Nanobody mutations against antibiotic biosynthesis monooxygenase

The target is antibiotic biosynthesis monooxygenase, with the sequence: MSQYIAMNRFLVIPENEEAFQKRWLDREVLLKTVPGFVSFQFLKGPEKEGARLYASHTVWDSYDAFVAWTQSEQFRQAHAGAGQGRALTAGPPVFEGFSVLQNVTV

The starting nanobody, numbered sequentially along its chain, is: QVQLQESGGGLVQAGGSLRLSCAASGSIFRNAMMGWYRQAPGKQRELVAVILDDGTFYADSVKGRFTISRDNAKNTVYLQMDSLRPEDTAVYYCNALYLNGDPVEYWGQGTQVTVSS

Structure prediction before any mutation:
């Protein structure tokens, strides 16, 4: 089974960047206890046309591990109250899932 | 607003087949993990199958007997249920889980499947 990468991409206008970063960096990270979790990175990208790209990048041992995560109590806890705050992004985030064809490490 | 409408439930003899359909409204159907769940009397709702893009996942209890598929042009997801057993008797629910940013779930009203021995 190949590894699976789940990514969400966010566009954030500069006035919302401080709040957006704080919301992400202050959250409790429950992923370390989830079966099949490999790694997580929260990424700050370039600014274009008045908005900065941010991304969450999560690596899973397999697609099945990712699916199990979406069904877990840890997933529910990680997203509790997620729709309750004001929107900080300049539109809906974009989800993209990837099957890893090649993994090269040191 | 997303609405999900199930159909295709009913009474069937053990060993028989049924095909459930779930029609989804809205333009964001293809961006969701679509799924079927079931709840038997006195039990918690449990996952039966999900489909996201080309990937599928099945509960062990239904592997090899049930098949989930989707028709994006019709905004419809299907559950083909073969070799039905009395323990498959439950209310079957369609679910859409949107994974973009803050996850949002939508549920159908459910359709009864009854498998007689």
């Amino acid at each position: 089974m190949s590894q699976y990468i789940a990514m969400n991409r966010f566009l954030v206008i500069p006035e919302n960047e401080e709040a957006f970063q704080k919301r992400w960096l202050d959250r409790e990270v429950l992923l370390k206890t989830v079966p099949g979790f490999v790694s997580f990175q929260f990424l700050k990208g370039p600014e274009k046309e008045g908005a900065r790209l941010y991304a969450s990048h999560t690596v899973w041992d397999s697609y099945d591990a990712f699916v199990a995560w979406t069904q877990s109590e840890q997933f529910r806890q990680a997203h509790a109250g997620a729709g309750q705050g004001r929107a900080l992004t300049a539109g809906p985030p974009v989800f993209e899932g990837f099957s890893v064809l090649q993994n090269v490490t040191v | 607003q997303v609405q999900l409408q199930e159909s295709g439930g009913g009474l069937v003899q053990a060993g028989g087949s049924l095909r459930l359909s779930c029609a989804a409204s809205g333009s964001i159907f293809r961006n969701a993990m679509m799924g079927w769940y079931r709840q038997a009397p006195g039990k918690q709702r449990e996952l039966v199958a999900v489909i996201l893009d080309d990937g599928t996942f099945y509960a062990d209890s239904v592997k090899g007997r049930f098949t989930i598929s989707r028709d994006n042009a019709k905004n419809t997801v299907y559950l083909q249920m073969d070799s039905l057993r009395p323990e498959d008797t439950a209310v079957y629910y369609c679910n859409a889980l949107y994974l973009n940013g803050d996850p949002v779930e939508y549920w159908g009203q459910g359709t009864q499947v009854t498998v007689s021995s």

Every structure and outcome here is a computed prediction, and none rests on measured binding.

The first round makes Glu105→Phe in the binder's CDR3, which is predicted to be tolerated, with essentially no change. The glutamate forms a salt bridge with target Arg76, whereas the phenylalanine lies against target Phe75. Nearby, binder Leu97 gains contact with target Thr70, and binder Gly101 finds a backbone hydrogen bond to target Pro93. However, binder Leu99 and Gly101 lose their backbone hydrogen bonds to target Asn8, and Leu99 leaves target Phe66. Gains and losses seem to cancel, and the starting design remains the running best.

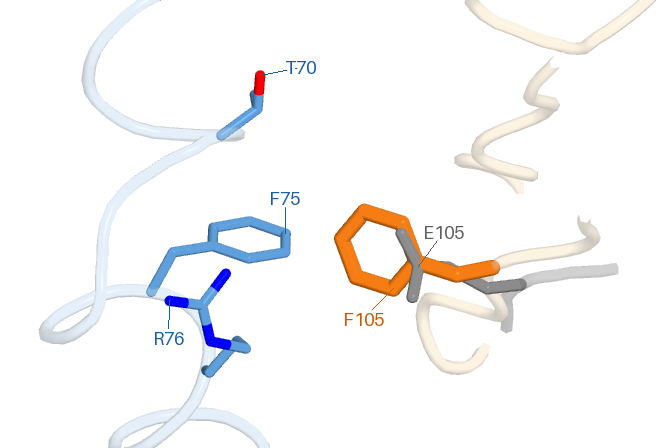
Glu105→Phe with target Thr70, Phe75 and Arg76, showing the old side chain in gray, the new one in orange and target residues in blue. Only one of the repeated predictions is pictured each time, with dashes for its possible hydrogen bonds; a bond that most other predictions lack is treated as absent in the text.

Asn100→Leu, also in CDR3, is predicted to diminish binding. The asparagine hydrogen-bonds to the backbone of target Pro93 and rests against Val94. Leucine touches Pro93, but its side chain cannot make that bond. Binder Leu52 shifts from target Tyr63 to Phe95, and both backbone bonds to target Asn8 disappear. The polar side chain probably helps hold the loop where its neighbours can reach Asn8, and the asparagine stays.

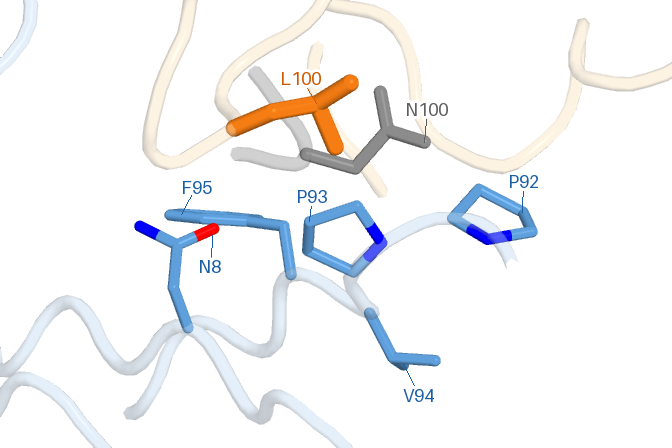
Asn100→Leu with target Asn8, Pro92, Pro93, Val94 and Phe95.

With Leu99→Asn, the modelled interaction gets much weaker. This CDR3 leucine does two jobs: its side chain nestles against target Phe66 and Phe95, while its backbone bonds to target Asn8. The variant cannot be placed on the target with confidence, so there are no new contacts to read. Asparagine is close to leucine in size, which suggests that the trouble is putting a polar amide between aromatic rings.

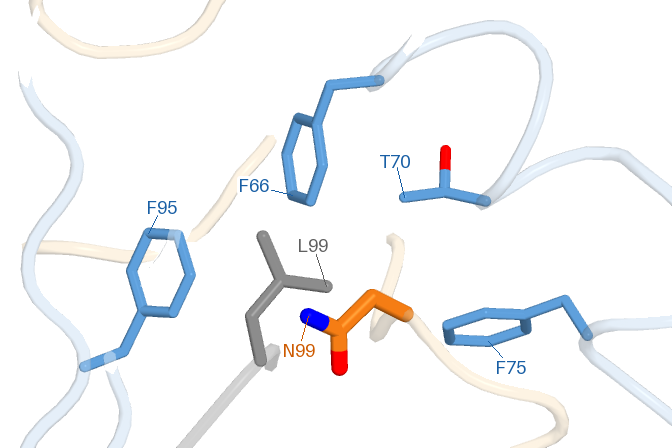
Leu99→Asn laid onto the earlier design's pose, with target Phe66, Thr70, Phe75 and Phe95.

Leu97→Ala, near the base of CDR3, is predicted to be severely damaging. The leucine only grazes target Thr70 in the running best, yet the alanine variant has no reliable binding mode. So faint a contact does not explain the loss. One possibility is that the leucine's bulk supports the shape of the binder's own loop.

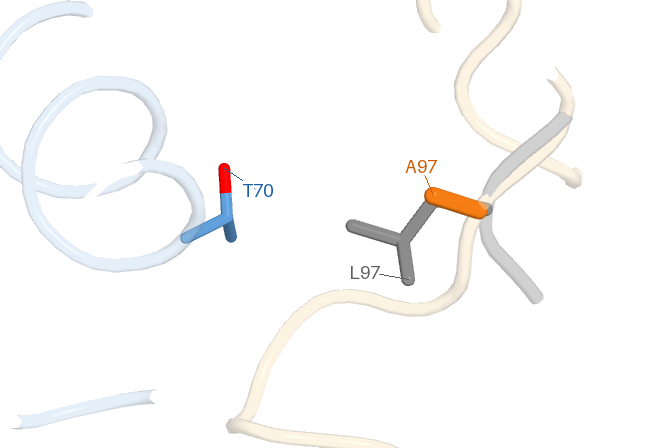
Leu97→Ala laid onto the earlier design's pose, with target Thr70.

The next round makes Thr56→Trp in CDR2, and it is predicted to diminish binding sharply. The threonine makes only glancing contact with target Tyr63 and Asp64, and with tryptophan no convincing complex emerges. A large indole may be hard to accommodate beside this target helix, or it may disturb the CDR2 turn, but the contacts cannot decide the matter.

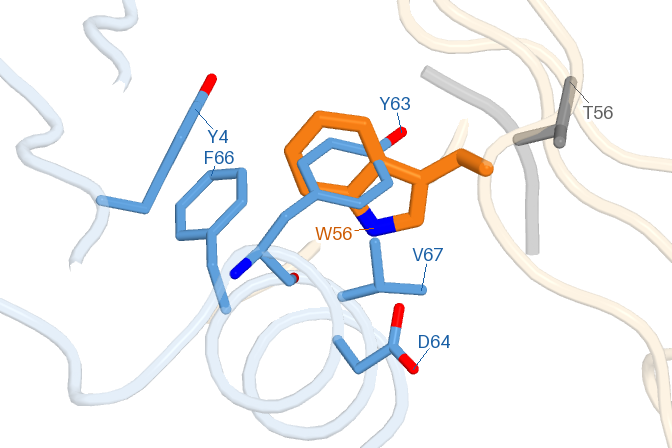
Thr56→Trp laid onto the earlier design's pose, with target Tyr4, Tyr63, Asp64, Phe66 and Val67.

Back in CDR3, Leu99→Trp is predicted to be highly damaging. Leucine's fit against target Phe66 and Phe95 gives way to an uncertain placement of the whole binder. Tryptophan could in principle stack on those rings, but it is much larger and more rigid. Read alongside the asparagine result, this suggests that the site selects for shape as well as hydrophobicity.

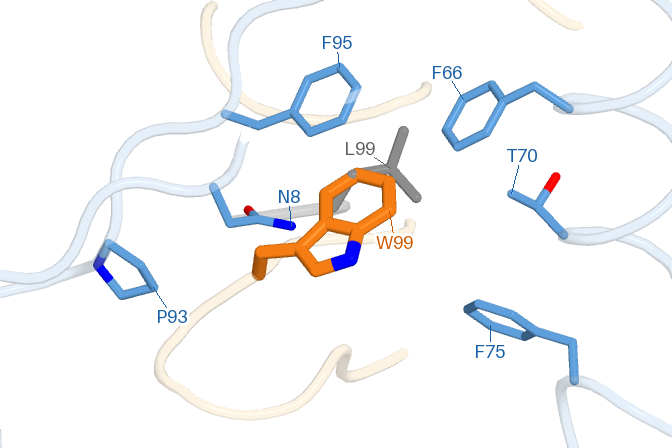
Leu99→Trp with target Asn8, Phe66, Thr70, Phe75, Pro93 and Phe95.

For Thr56→Leu, the modelled interaction gets far weaker. The threonine's light touch on target Tyr63 and Asp64 is again replaced by no dependable arrangement. Leucine is much smaller than tryptophan, so extreme bulk cannot be the whole story. Both replacements remove a hydroxyl and a small, beta-branched side chain, features that CDR2 may need to keep its conformation.

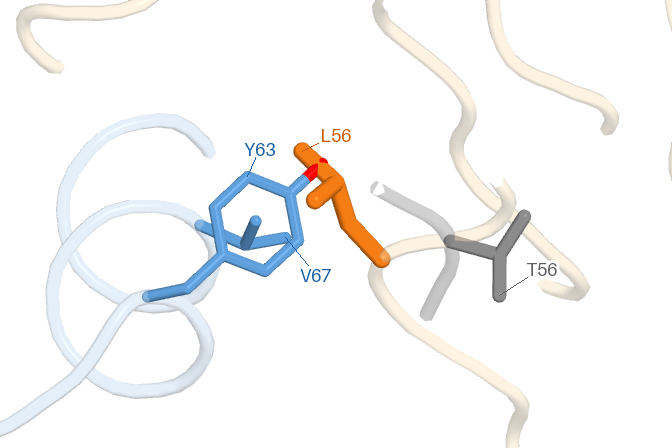
Thr56→Leu laid onto the earlier design's pose, with target Tyr63 and Val67.

Leu99→Glu is predicted to reduce binding drastically, and this variant also lacks a trustworthy position on the target. In the leucine's place, a carboxylate would face target Phe66 and Phe95, shedding water with little in return. That cost is a plausible reason for the result. The starting design is still the running best.

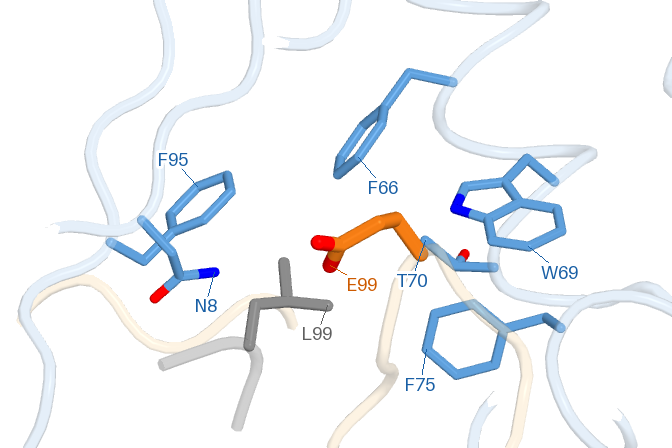
Leu99→Glu laid onto the earlier design's pose, with target Asn8, Phe66, Trp69, Thr70, Phe75 and Phe95.

In CDR2, Phe57→Tyr is predicted to be advantageous. Both rings lie against Asp64 and Val67 on the target's helix, and the added hydroxyl makes no identified hydrogen bond, so the contacts leave the gain unexplained. Tyrosine may simply suit a partly polar surface while preserving the aromatic packing. This variant becomes the running best.

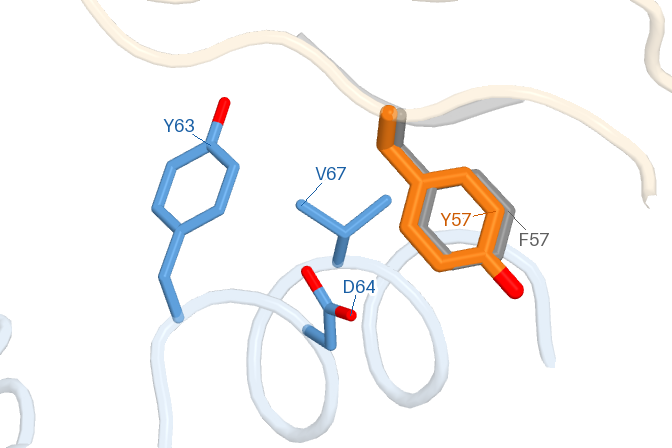
Phe57→Tyr with target Tyr63, Asp64 and Val67.

On that background, Glu105→Arg is predicted to boost binding. In the model of the Tyr57 design, the glutamate no longer has a consistent partner on the target, so its earlier salt bridge was probably marginal. Arginine hydrogen-bonds to the backbone of target Thr70, and binder Met33 in CDR1 gains contact with target Phe66. A long side chain tipped with hydrogen-bond donors is well suited to reaching a backbone carbonyl. The running best now carries Tyr57 and Arg105.

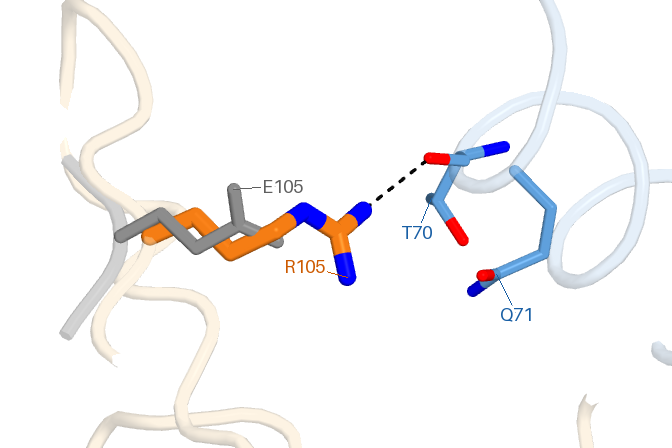
Glu105→Arg with target Thr70 and Gln71.

Leu99→Thr makes the modelled interaction much weaker. Where leucine bonds through its backbone to target Asn8 and fills the space by Phe66 and Phe95, threonine merely brushes Asn8 and Phe95. Binder Leu52 picks up target Phe66, but CDR3 loosens: its Leu97 comes off target Thr70, its Asn100 loses a bond to the backbone of target Phe95, and its Gly101 lets go of target Asn8. The shorter, more polar side chain seems unable to seat the loop. Together with the other replacements here, this points to Leu99 as an anchor.

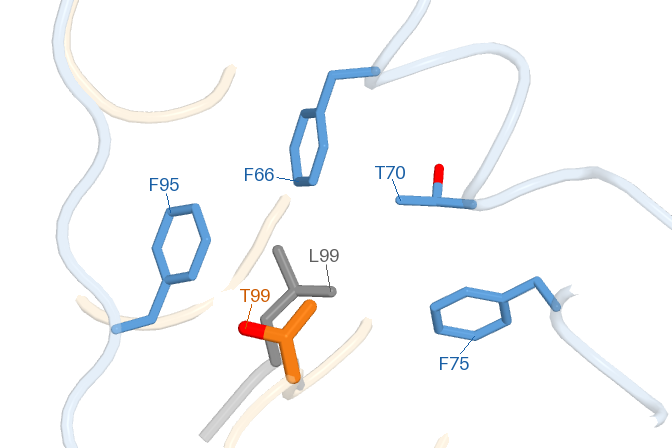
Leu99→Thr with target Phe66, Thr70, Phe75 and Phe95.

Further along CDR3, Pro103→Phe is predicted to be damaging. Both residues sit against target Phe75 and His79, so the difference appears elsewhere. Binder Leu99 loses its backbone bond to target Asn8 and its contact with Phe66, while binder Asn100 loses its bond to the backbone of target Pro93. Proline restricts the backbone, and removing that constraint may unsettle the preceding part of the loop.

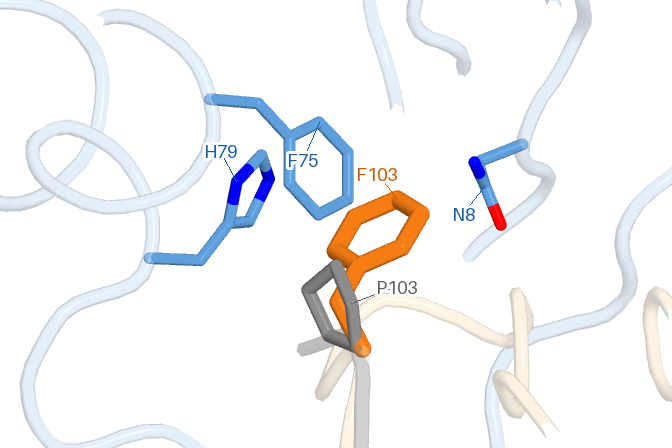
Pro103→Phe with target Asn8, Phe75 and His79.

Pro103→Asp is predicted to diminish binding relative to the running best. Aspartate keeps the proline's contacts with target Phe75 and His79 and even adds a hydrogen bond to His79. Yet binder Leu99 again loses its bond to target Asn8, and binder Asn100 neither bonds to nor rests on target Pro93. That an aromatic and an acidic residue cause similar losses supports the idea that proline shapes the loop. A new local bond evidently need not pay for disruption a few residues away.

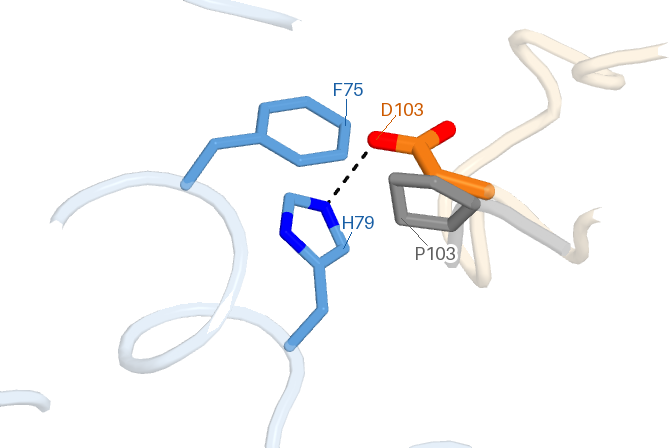
Pro103→Asp with target Phe75 and His79.

With Arg105→Gln, the modelled interaction gets weaker. The arginine's bond to the backbone of target Thr70 goes, and glutamine finds no lasting contact in exchange. Binder Asn100 also loses its bond to the backbone of target Phe95. Glutamine can donate hydrogen bonds, but it is shorter and uncharged, and either difference could matter. Arg105 is retained.

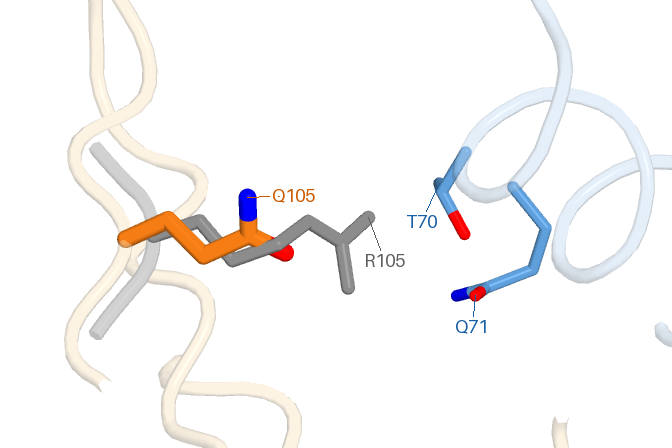
Arg105→Gln with target Thr70 and Gln71.

Gly55→Leu, in CDR2, is predicted to boost binding. Glycine offers only a backbone hydrogen bond to target Tyr63. Leucine preserves it and lays a side chain against target Tyr4 and Tyr63, while binder Leu52 also gains contact with Tyr63. The likely benefit is added hydrophobic contact with two aromatic rings, at no cost to the existing bond. Leu55 joins Tyr57 and Arg105 in the running best.

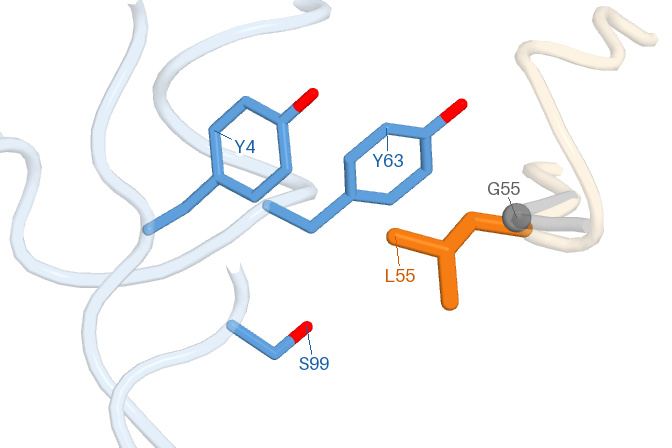
Gly55→Leu with target Tyr4, Tyr63 and Ser99.

Arg105→His is predicted to be damaging. Histidine only skims target Thr70, where arginine bonds to the backbone. Binder Leu99 and Gly101 both lose their bonds to target Asn8, and binder Asn100 loses its bond to target Pro93. Like glutamine, histidine lacks arginine's reach and dependable positive charge, which may be why neither secures this end of CDR3. The running best is unchanged.

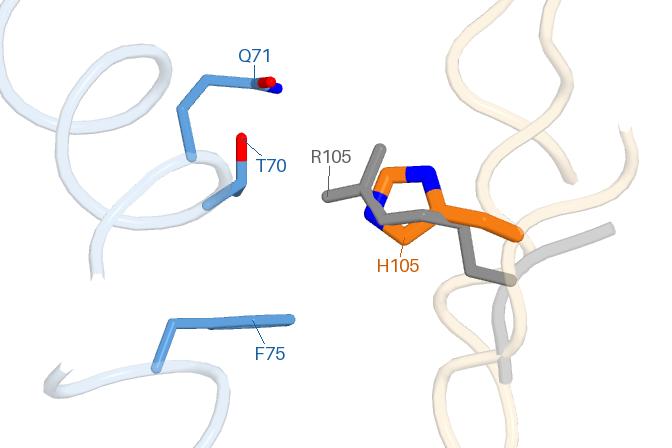
Arg105→His with target Thr70, Gln71 and Phe75.

The best design overall combines Gly55→Leu, Phe57→Tyr and Glu105→Arg. It has a confidently modelled interface and is predicted to bind far better than the starting nanobody.

Its sequence is: QVQLQESGGGLVQAGGSLRLSCAASGSIFRNAMMGWYRQAPGKQRELVAVILDDLTYYADSVKGRFTISRDNAKNTVYLQMDSLRPEDTAVYYCNALYLNGDPVRYWGQGTQVTVSS

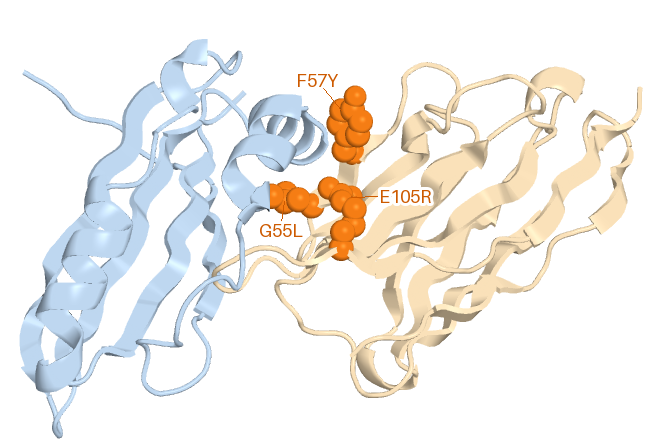
The whole final complex, with the target in pale blue, the binder in pale orange and the side chains that differ from the start as orange spheres.

Against this target, the predictions favor a CDR3 that pairs hydrophobic packing with well-placed hydrogen bonds. Binder position 99 wants leucine against target Phe66 and Phe95, with the backbones of binder Leu99 and Gly101 bonding to target Asn8. The binder's Asn100 supplies bonds to the backbone of target Pro93 and Phe95, its Pro103 sits on target Phe75 and His79, and its Leu97 meets target Thr70 and Phe75. At binder position 105, the preferred residue is arginine, a long donor that reaches the backbone of target Thr70.

In CDR2, the predictions favor Leu55 against target Tyr4 and Tyr63, and Tyr57 over target Asp64 and Val67. Binder Met33, Val50 and Leu52 add packing, and framework Tyr37 and Leu47 meet target Gln71, though none of these was varied. The changes to avoid are polar, charged or oversized residues at binder position 99, larger hydrophobic ones at 56, alanine at 97, and replacements that give up Asn100's hydrogen bonding or Pro103's ring. The modelled interface rewards new contacts most when they leave the existing CDR3 bonds in place.